The target is glutamate racemase.

Target sequence: MKIGVFDSGVGGFSVLKSLLKARLFDEIIYYGDSARVPYGTKDPTTIKQFGLEALDFFKPHEIELLIVACNTASALALEEMQKYSKIPIVGVIEPSILAIKRQVEDKNAPILVLGTKATIQSNAYDNALKQQGYLNISHLATSLFVPLIEESILEGELLETCMHYYFTPLEILPEVIILGCTHFPLIAQKIEGYFMGHFALPTPPLLIHSGDAIVEYLQQKYALKNNACTFPKVEFHASGDVIWLERQAKEWLKL

Starting minibinder sequence: MELSEEEVEEALYRLERQLRMALRLLKSARKNSESEEEFREAEEIVKLGYEAFERREFERLSQ

Structure prediction before any mutation:
């Protein structure tokens, strides 16, 4: 089975890593719209147009399923892309909500949504969680995590200070944290460590990772089986420098 | 209170790393920021991050 993965840039590698580990597909075409990052600061109309242009990119590749790894594109462009597509298109938001529904029985459990400004302002996670009956939802636009992660600042005083800047004003401590950007899994352990250390929580919060959530969703919805064959073939494409994108993939995937 | 040559070299290395990372963050935020507010947040994080680094270096070198 040949699939596409669409992201604004390198953040989608967190989803790609989960897909590669699950070995559900024979071939993956990865498209990163790196010439036009960041998506998280752009208006909804622009993001919808970029999503439609991604469909045009994938058309000659004859993929059977498109995964929109980007949280911003999933929040703002998914519905529009689905309207114009002959193949199934899956975003990251619905799978994340279903992962919470399976693991979090208490509808009053405090849930914190982290994301880019565009994702948070879209209300996509808030609306989807409320539809499933979750009542105690907080949101935080942690936009500076993106440039930190892209500059490989994954530890040390700058990251710690940034987490402190964002998290100290929180009035409700989360039991669940949605990592609502494809970049954030790279610092998931640091985020967990901040909450456990600074707030002295008795147990770590449940972190929802888009990549793991979407793999589970795909296995259930499409009755996909683990393929015991060789490692999936991955083909990388970019609107910007593809050689740079491939170099970043080696670092992020550590394969 | 004198630092060994190795302690001075380590302190300079740590300082250079901190300043280099701060500069990279500021350059990335300026290039990719669509608002002055987002860039001001990056400047504030750099300032506060350096203050935290300085306190930790003082503690480390004072032990």
């Amino acid at each position: 089975m040949k699939i596409g993965v669409f992201d604004s840039g390198v953040g989608g590698f967190s989803v790609l890593k989960s897909l590669l580990k699950a070995r559900l597909f024979d071939e993956i075409i990865y498209y990163g719209d790196s010439a036009r990052v960041p998506y998280g600061t752009k208006d909804p109309t622009t993001i919808k147009q970029f999503g439609l242009e991604a469909l045009d990119f994938f058309k000659p590749h004859e993929i059977e399923l498109l995964i929109v790894a980007c949280n911003t594109a999933s929040a703002l462009a998914l519905e529009e892309m689905q309207k114009y597509s002959k193949i199934p298109i899956v975003g990251v938001i619905e799978p994340s909500i279903l992962a919470i529904k399976r693991q979090v029985e208490d509808k009053n459990a405090p849930i914190l949504v982290l994301g880019t400004k565009a994702t948070i302002q879209s209300n996509a996670y808030d609306n989807a969680l409320k539809q499933q009956g979750y009542l105690n939802i907080s949101h935080l636009a942690t936009s500076l995590f993106v440039p930190l992660i892209e500059e490989s600042i994954l530890e040390g005083e700058l990251l710690e200070t940034c987490m402190h800047y964002y998290f100290t004003p929180l009035e409700i401590l989360p039991e669940v944290i949605i990592l609502g950007c494809t970049h954030f899994p790279l610092i998931a352990q640091k985020i967990e460590g901040y909450f456990m250390g600074h707030f002295a929580l008795p147990t770590p919060p449940l972190l929802i990772h888009s990549g793991d959530a979407i793999v589970e969703y795909l296995q259930q919805k499409y009755a996909l089986k683990n393929n015991a064959c060789t490692f999936p073939k991955v083909e990388f494409h970019a609107s910007g420098d593809v050689i740079w994108l491939e170099r970043q993939a080696k670092e992020w995937l550590k394969l | 209170m004198e630092l060994s040559e190795e302690e001075v070299e380590e302190a300079l290395y740590r300082l250079e790393r901190q300043l280099r990372m701060a500069l990279r963050l500021l350059k990335s935020a300026r290039k990719n920021s669509e608002s002055e507010e987002e860039f001001r947040e990056a400047e504030e994080i750099v300032k506060l991050g350096y203050e935290a680094f300085e306190r930790r270096e003082f503690e480390r070198l004072s032990q």

All structures here were predicted, and every statement about binding rests on their computed interfaces rather than on measurement.

The first round made the change A52S in helix 2 of the binder, which was predicted to leave binding about the same. Ala52 had rested against the target's Glu157, and the serine formed a hydrogen bond to that residue. A polar group must give up water to make such a bond, which may explain why there was no net gain. The starting design remained the reference, the best design so far and the one on which each new change was made.

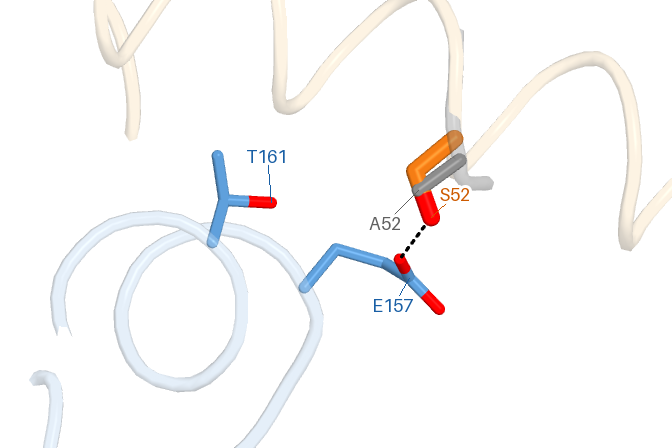
A52S beside target Glu157 and Thr161, with the old side chain in gray, the new one in orange and target residues in blue. Only one of the repeated predictions is pictured each time, with dashes for its possible hydrogen bonds; the text follows the consensus of the predictions, so the two can differ.

In round 2, E2K, in a loop at the binder's N-terminus, had no appreciable effect on predicted binding. Neither the glutamate nor the lysine kept up any contact with the target, so the charge reversal was probably too remote to matter. It was not kept.

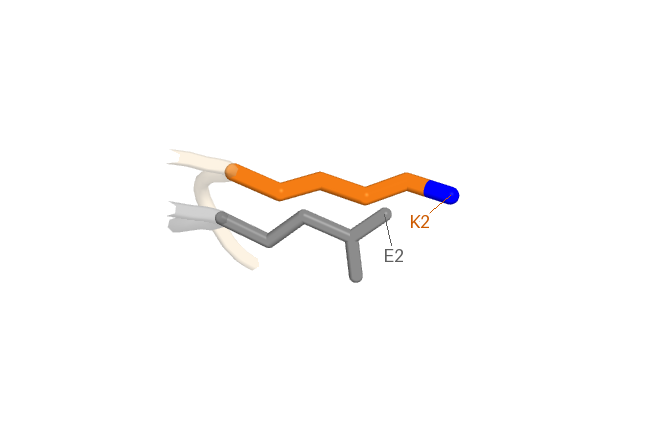
E2K, with no target residue near enough to be drawn.

Round 3 introduced R24L in helix 1, and this was predicted to weaken binding. Arg24 had lain against the target's Glu151 and hydrogen-bonded to its backbone. Leucine still touched Glu151 but could offer it neither a hydrogen bond nor a positive charge, and either loss might have been responsible. A new backbone hydrogen bond from the binder's Asn32 to the target's Thr41 did not compensate, and Arg24 stayed.

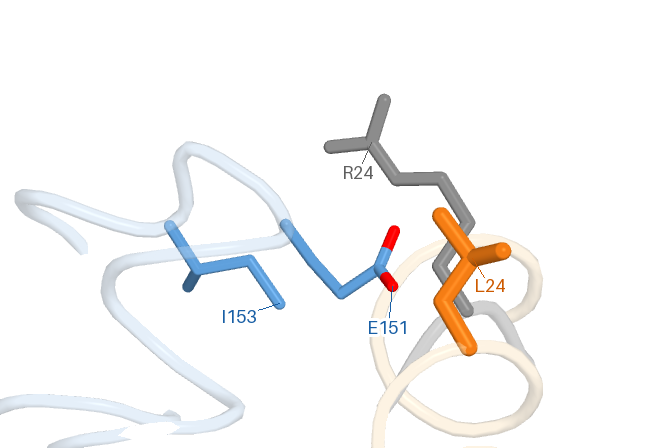
R24L with Glu151 and Ile153 of the target.

With R24K, at the same position in round 4, predicted binding was essentially unchanged. Like leucine, lysine kept the contact with the target's Glu151 and lost the hydrogen bond to its backbone. Comparing the two suggests that a long, positively charged side chain beside this glutamate mattered more than the bond itself. The reference retained its arginine.

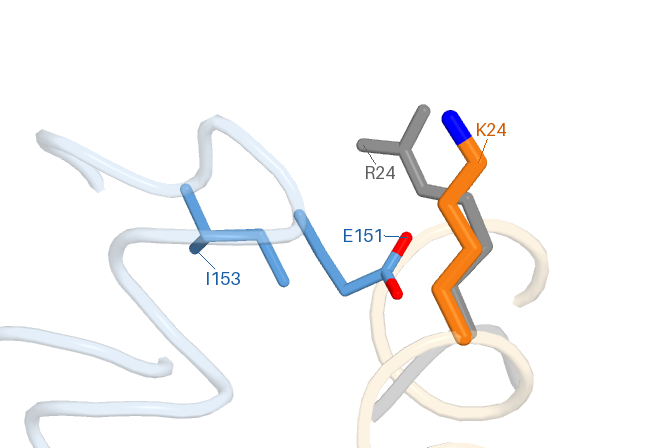
R24K with Glu151 and Ile153 of the target.

The helix 1 change A22W, in round 5, was predicted to diminish binding greatly. Ala22 had only grazed the target's Leu158, and the much larger tryptophan did no more. Elsewhere, binder Glu41 lost its hydrogen bond to target Tyr165, and binder Arg56 its salt bridge to target Glu160. Both losses were on helix 2, so the bulky ring may have disturbed how the helices sat together. The change was discarded.

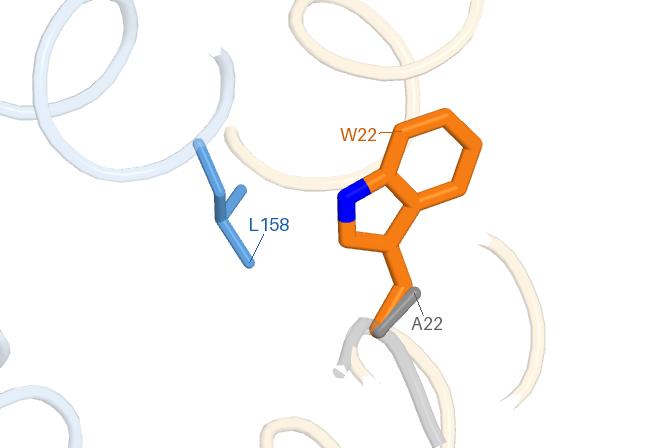
A22W next to the target's Leu158.

Round 6 tested F53V in helix 2, which was predicted to weaken binding. Both residues lay against the target's Glu157, but with valine the salt bridge between binder Arg56 and target Glu160 disappeared. A short, branched valine offers less surface than an aromatic ring and is less suited to a helix, so it may have supported this end of the interface less well. Phe53 was retained.

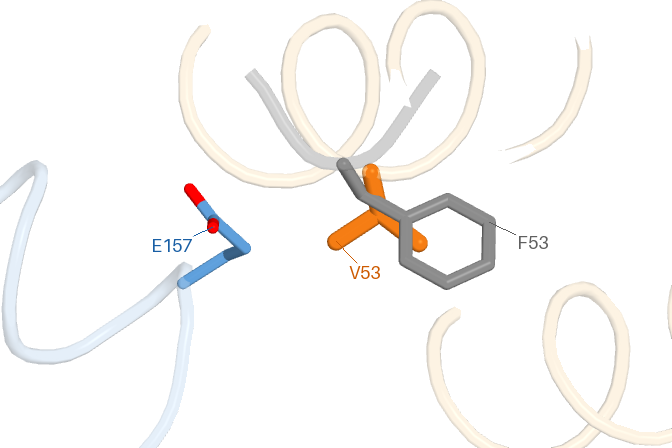
F53V next to the target's Glu157.

Predicted binding held steady in round 7 under R56K, farther along helix 2. Arg56 had formed salt bridges with the target's Glu157 and Glu160, whereas lysine paired with Glu157 alone. The bridge to Glu160 therefore seemed dispensable, and its loss was unlikely by itself to explain the two preceding results. The reference stayed as it was.

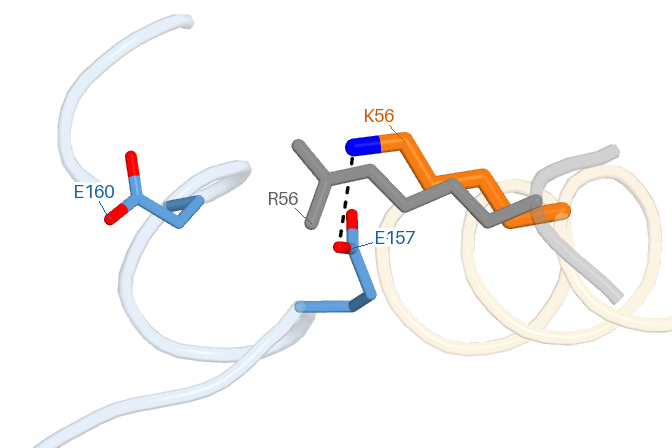
R56K with target residues Glu157 and Glu160.

In round 8, A42M in helix 2 was predicted to strengthen binding. Alanine had touched only the target's Leu144, while methionine covered Ser143 as well. The binder's Leu25 also gained contact with target Leu144 and Ile153, and its Asn32 with target Pro147. The longer, flexible, nonpolar side chain probably filled spare room and seated the binder more closely on this hydrophobic patch. The gain came even though binder Arg24 lost its hydrogen bond to target Glu151 and binder Arg56 its bridge to target Glu160. This design became the reference.

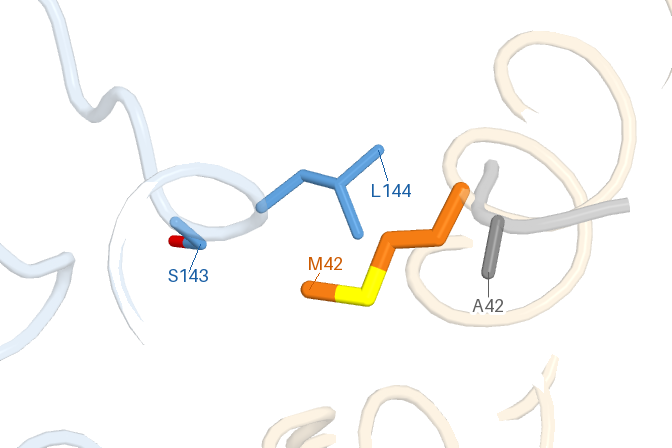
A42M with target residues Ser143 and Leu144.

Round 9 brought E34R, in the loop between the binder's helices, and was predicted neither to boost nor to diminish binding. Glu34 had rested on the target's Thr41 and Lys117. Arginine kept those contacts, reached Gly40 and hydrogen-bonded to Gln121. Meanwhile binder Val46 met target Leu144, and binder Ala52 parted from target Glu157. Placing a positive charge beside Lys117 may have offset the added contacts. The change was not carried forward.

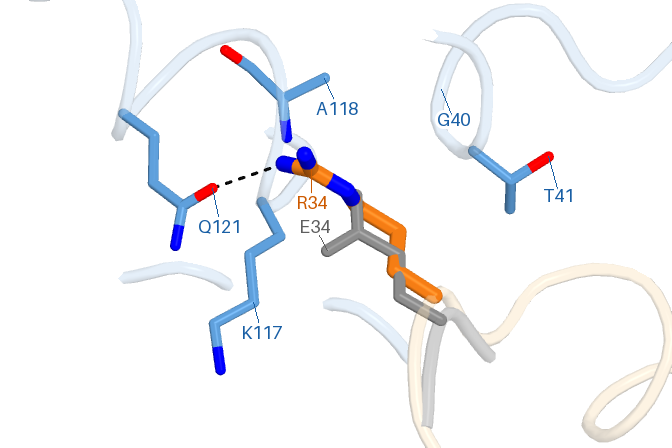
E34R among the target's Gly40, Thr41, Lys117, Ala118 and Gln121.

N32F, near the end of helix 1, was predicted to boost binding in round 10. Asn32 had touched the target's Pro38 and Pro147, and the phenylalanine extended this to Val37, Val146 and Glu150. Prolines and valines present nonpolar surfaces, which likely suited an aromatic ring better than a small polar amide. In addition, binder Lys31 settled against target Pro38, while binder Arg24 and Glu34 hydrogen-bonded to the backbones of target Glu151 and Ala118, respectively. The new reference carried both Met42 and Phe32.

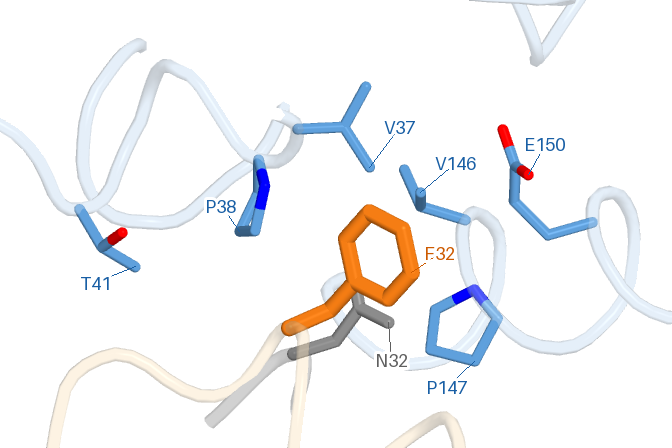
N32F among the target's Val37, Pro38, Thr41, Val146, Pro147 and Glu150.

Round 11 made the helix 2 change L48M, with little consequence for predicted binding. Leu48 had only brushed the target's Thr161 and Tyr165, and methionine leaned more fully on Tyr165. Binder Glu41 gained a hydrogen bond to that tyrosine, but binder Glu38 lost contact with target Lys117. The exchange appeared roughly even, and Leu48 stayed.

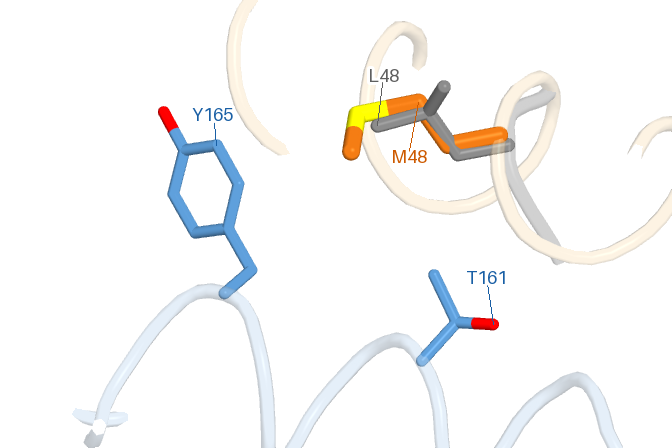
L48M beside Thr161 and Tyr165 of the target.

In round 12, K31R in helix 1 left predicted binding about where it was. Lysine had lain across the target's Val37 and Pro38; arginine instead hydrogen-bonded to the backbone of Val37, and binder Ser28 lost touch with target Pro147. Either long, basic side chain seemed acceptable beside this target loop. The reference kept Lys31.

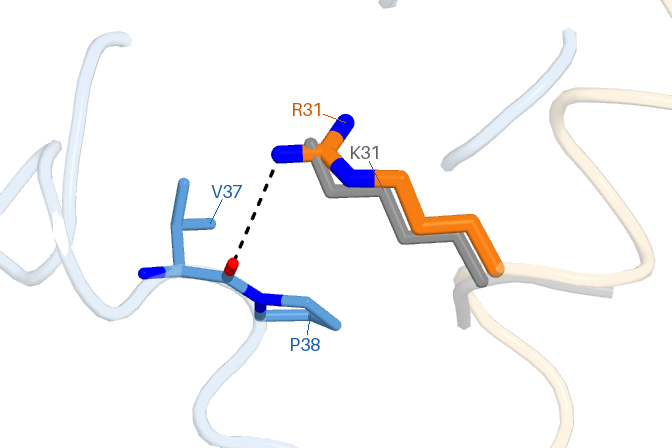
K31R beside Val37 and Pro38 of the target.

Round 13 placed E38F in helix 2, a change predicted to weaken binding sharply. Glu38 had touched the target's Lys117 and Ser143 and hydrogen-bonded to the serine. Phenylalanine lay on Ser143 and Leu144, with no hydrogen bond and no contact with Lys117. On helix 1, Leu25, Ser28 and Lys31 lost their respective contacts with target Leu144, Pro147 and Pro38. A bulky ring at this polar site may have both removed a useful interaction and shifted the binder. Regained polar links from binder Glu41 and Arg56 to target Tyr165 and Glu160 did not make up for it, and the change was dropped.

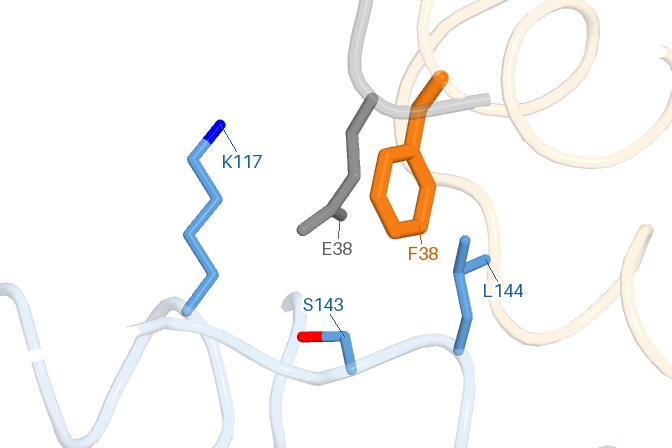
E38F with the target's Lys117, Ser143 and Leu144.

I45E, in the middle of helix 2, was predicted to diminish binding in round 14. Ile45 had nestled among the target's Leu144, Cys162, Tyr165 and Tyr166. Glutamate gained a hydrogen bond to Tyr166 but no longer reached Cys162, and binder Lys31 came away from target Pro38. Putting a charge into this largely hydrophobic site probably cost more than the hydrogen bond returned. Ile45 remained.

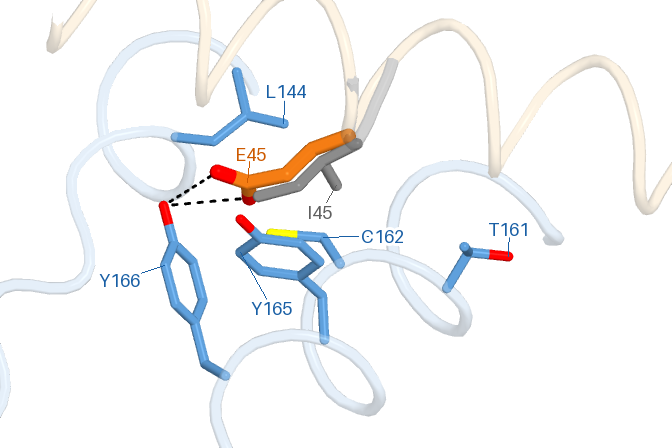
I45E among the target's Leu144, Thr161, Cys162, Tyr165 and Tyr166.

Round 15 revisited position 53 with F53K, which was predicted to weaken binding. Lysine touched the target's Glu157, as phenylalanine had, but formed no salt bridge with it. Binder Met21 lost contact with target Ile153 and Leu158, and binder Ala22 with Leu158, although binder Ala29, Glu41 and Tyr50 gained interactions with target Pro147, Tyr165 and Leu158, respectively. Since valine and lysine both fell short while still touching Glu157, the ring's value may have lain in organizing the surrounding side chains. The reference kept Phe53.

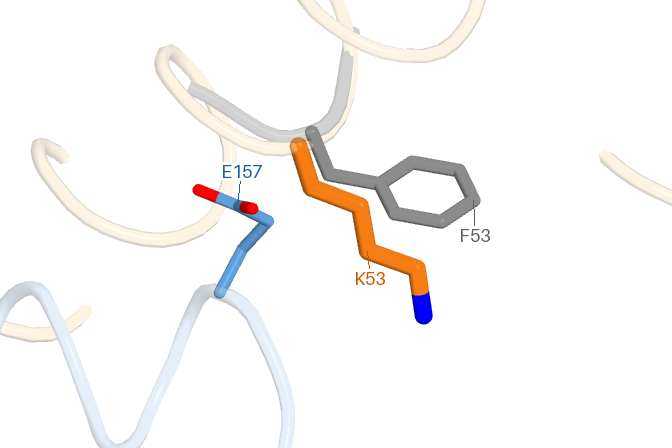
F53K next to the target's Glu157.

For E38D in round 16, the prediction was for much the same binding. The shorter aspartate gave up the hydrogen bond to the target's Ser143 but formed a salt bridge with its Lys117. Binder Ser28 lost contact with target Pro147, and binder Glu34 its bond to the backbone of target Ala118. Set beside E38F, this suggested that the site favored an acidic side chain, with either Ser143 or Lys117 as its polar partner. Glu38 was retained.

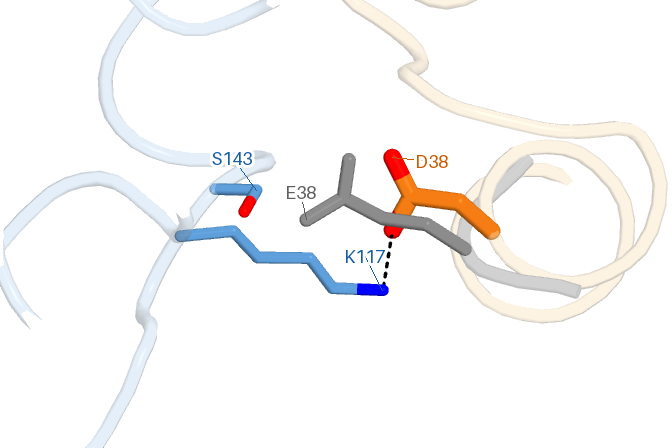
E38D with the target's Lys117 and Ser143.

In round 17, G49S in helix 2 was predicted to diminish binding. Gly49 had only skimmed the target's Glu157, Leu158 and Thr161. Serine pressed on Leu158 and Thr161 and hydrogen-bonded to the backbones of Glu157 and Leu158. However, binder Ala22, Ser28 and Glu38 lost their respective contacts with target Leu158, Pro147 and Lys117. Where the two proteins approached so closely, even a small side chain may have acted as a wedge. Gly49 stayed.

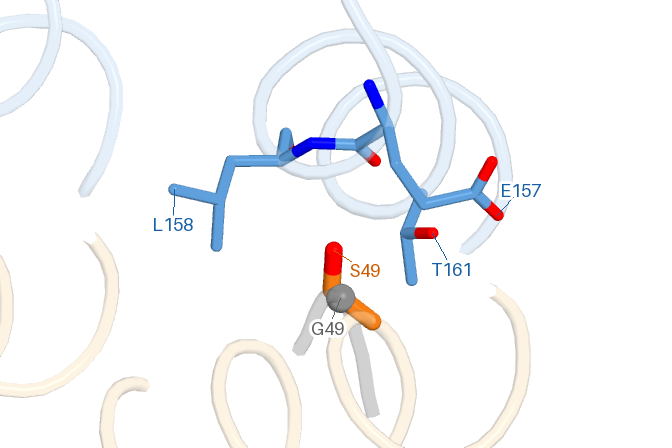
G49S with the target's Glu157, Leu158 and Thr161.

The best design overall was the reference from round 10, carrying A42M and N32F. Together these changes were predicted to strengthen binding greatly over the start, and the interface was modelled with confidence.

Final sequence: MELSEEEVEEALYRLERQLRMALRLLKSARKFSESEEEFREMEEIVKLGYEAFERREFERLSQ

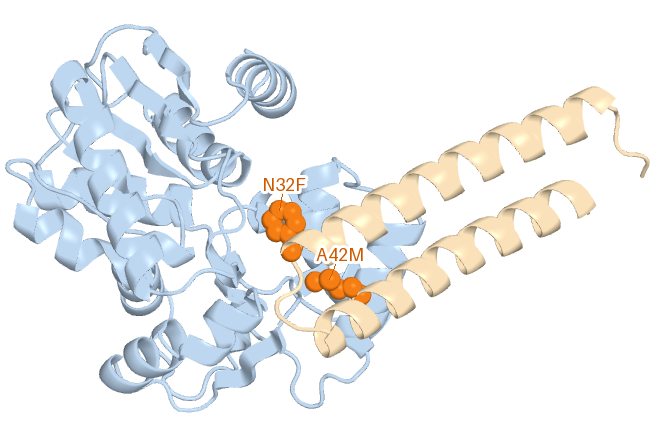
The whole final complex, with the target in pale blue, the binder in pale orange and the side chains changed by A42M and N32F as orange spheres.

The predictions favored a binder that covered the target's nonpolar surface with well-fitted hydrophobic side chains. The gains came from methionine at binder position 42, over target Ser143 and Leu144, and phenylalanine at 32, spanning target Val37, Pro38, Val146 and Pro147. Position 45 preferred isoleucine to glutamate against target Cys162, Tyr165 and Tyr166, and position 53 preferred its aromatic ring. The binder's Met21 and Leu25 lay on target Ile153 and Leu158, though neither was varied.

Around this core, the predictions favored complementary charges, with some freedom in side-chain length: a basic residue at binder position 24 for target Glu151 and an acidic one at 38 near target Lys117 and Ser143. At 56, arginine and lysine served about equally beside target Glu157. The things to avoid were added bulk at binder positions 22 and 49, a charge at 45, loss of the ring at 53, and nonpolar replacements at 24 and 38. A new hydrogen bond from the changed side chain was never enough to boost predicted binding.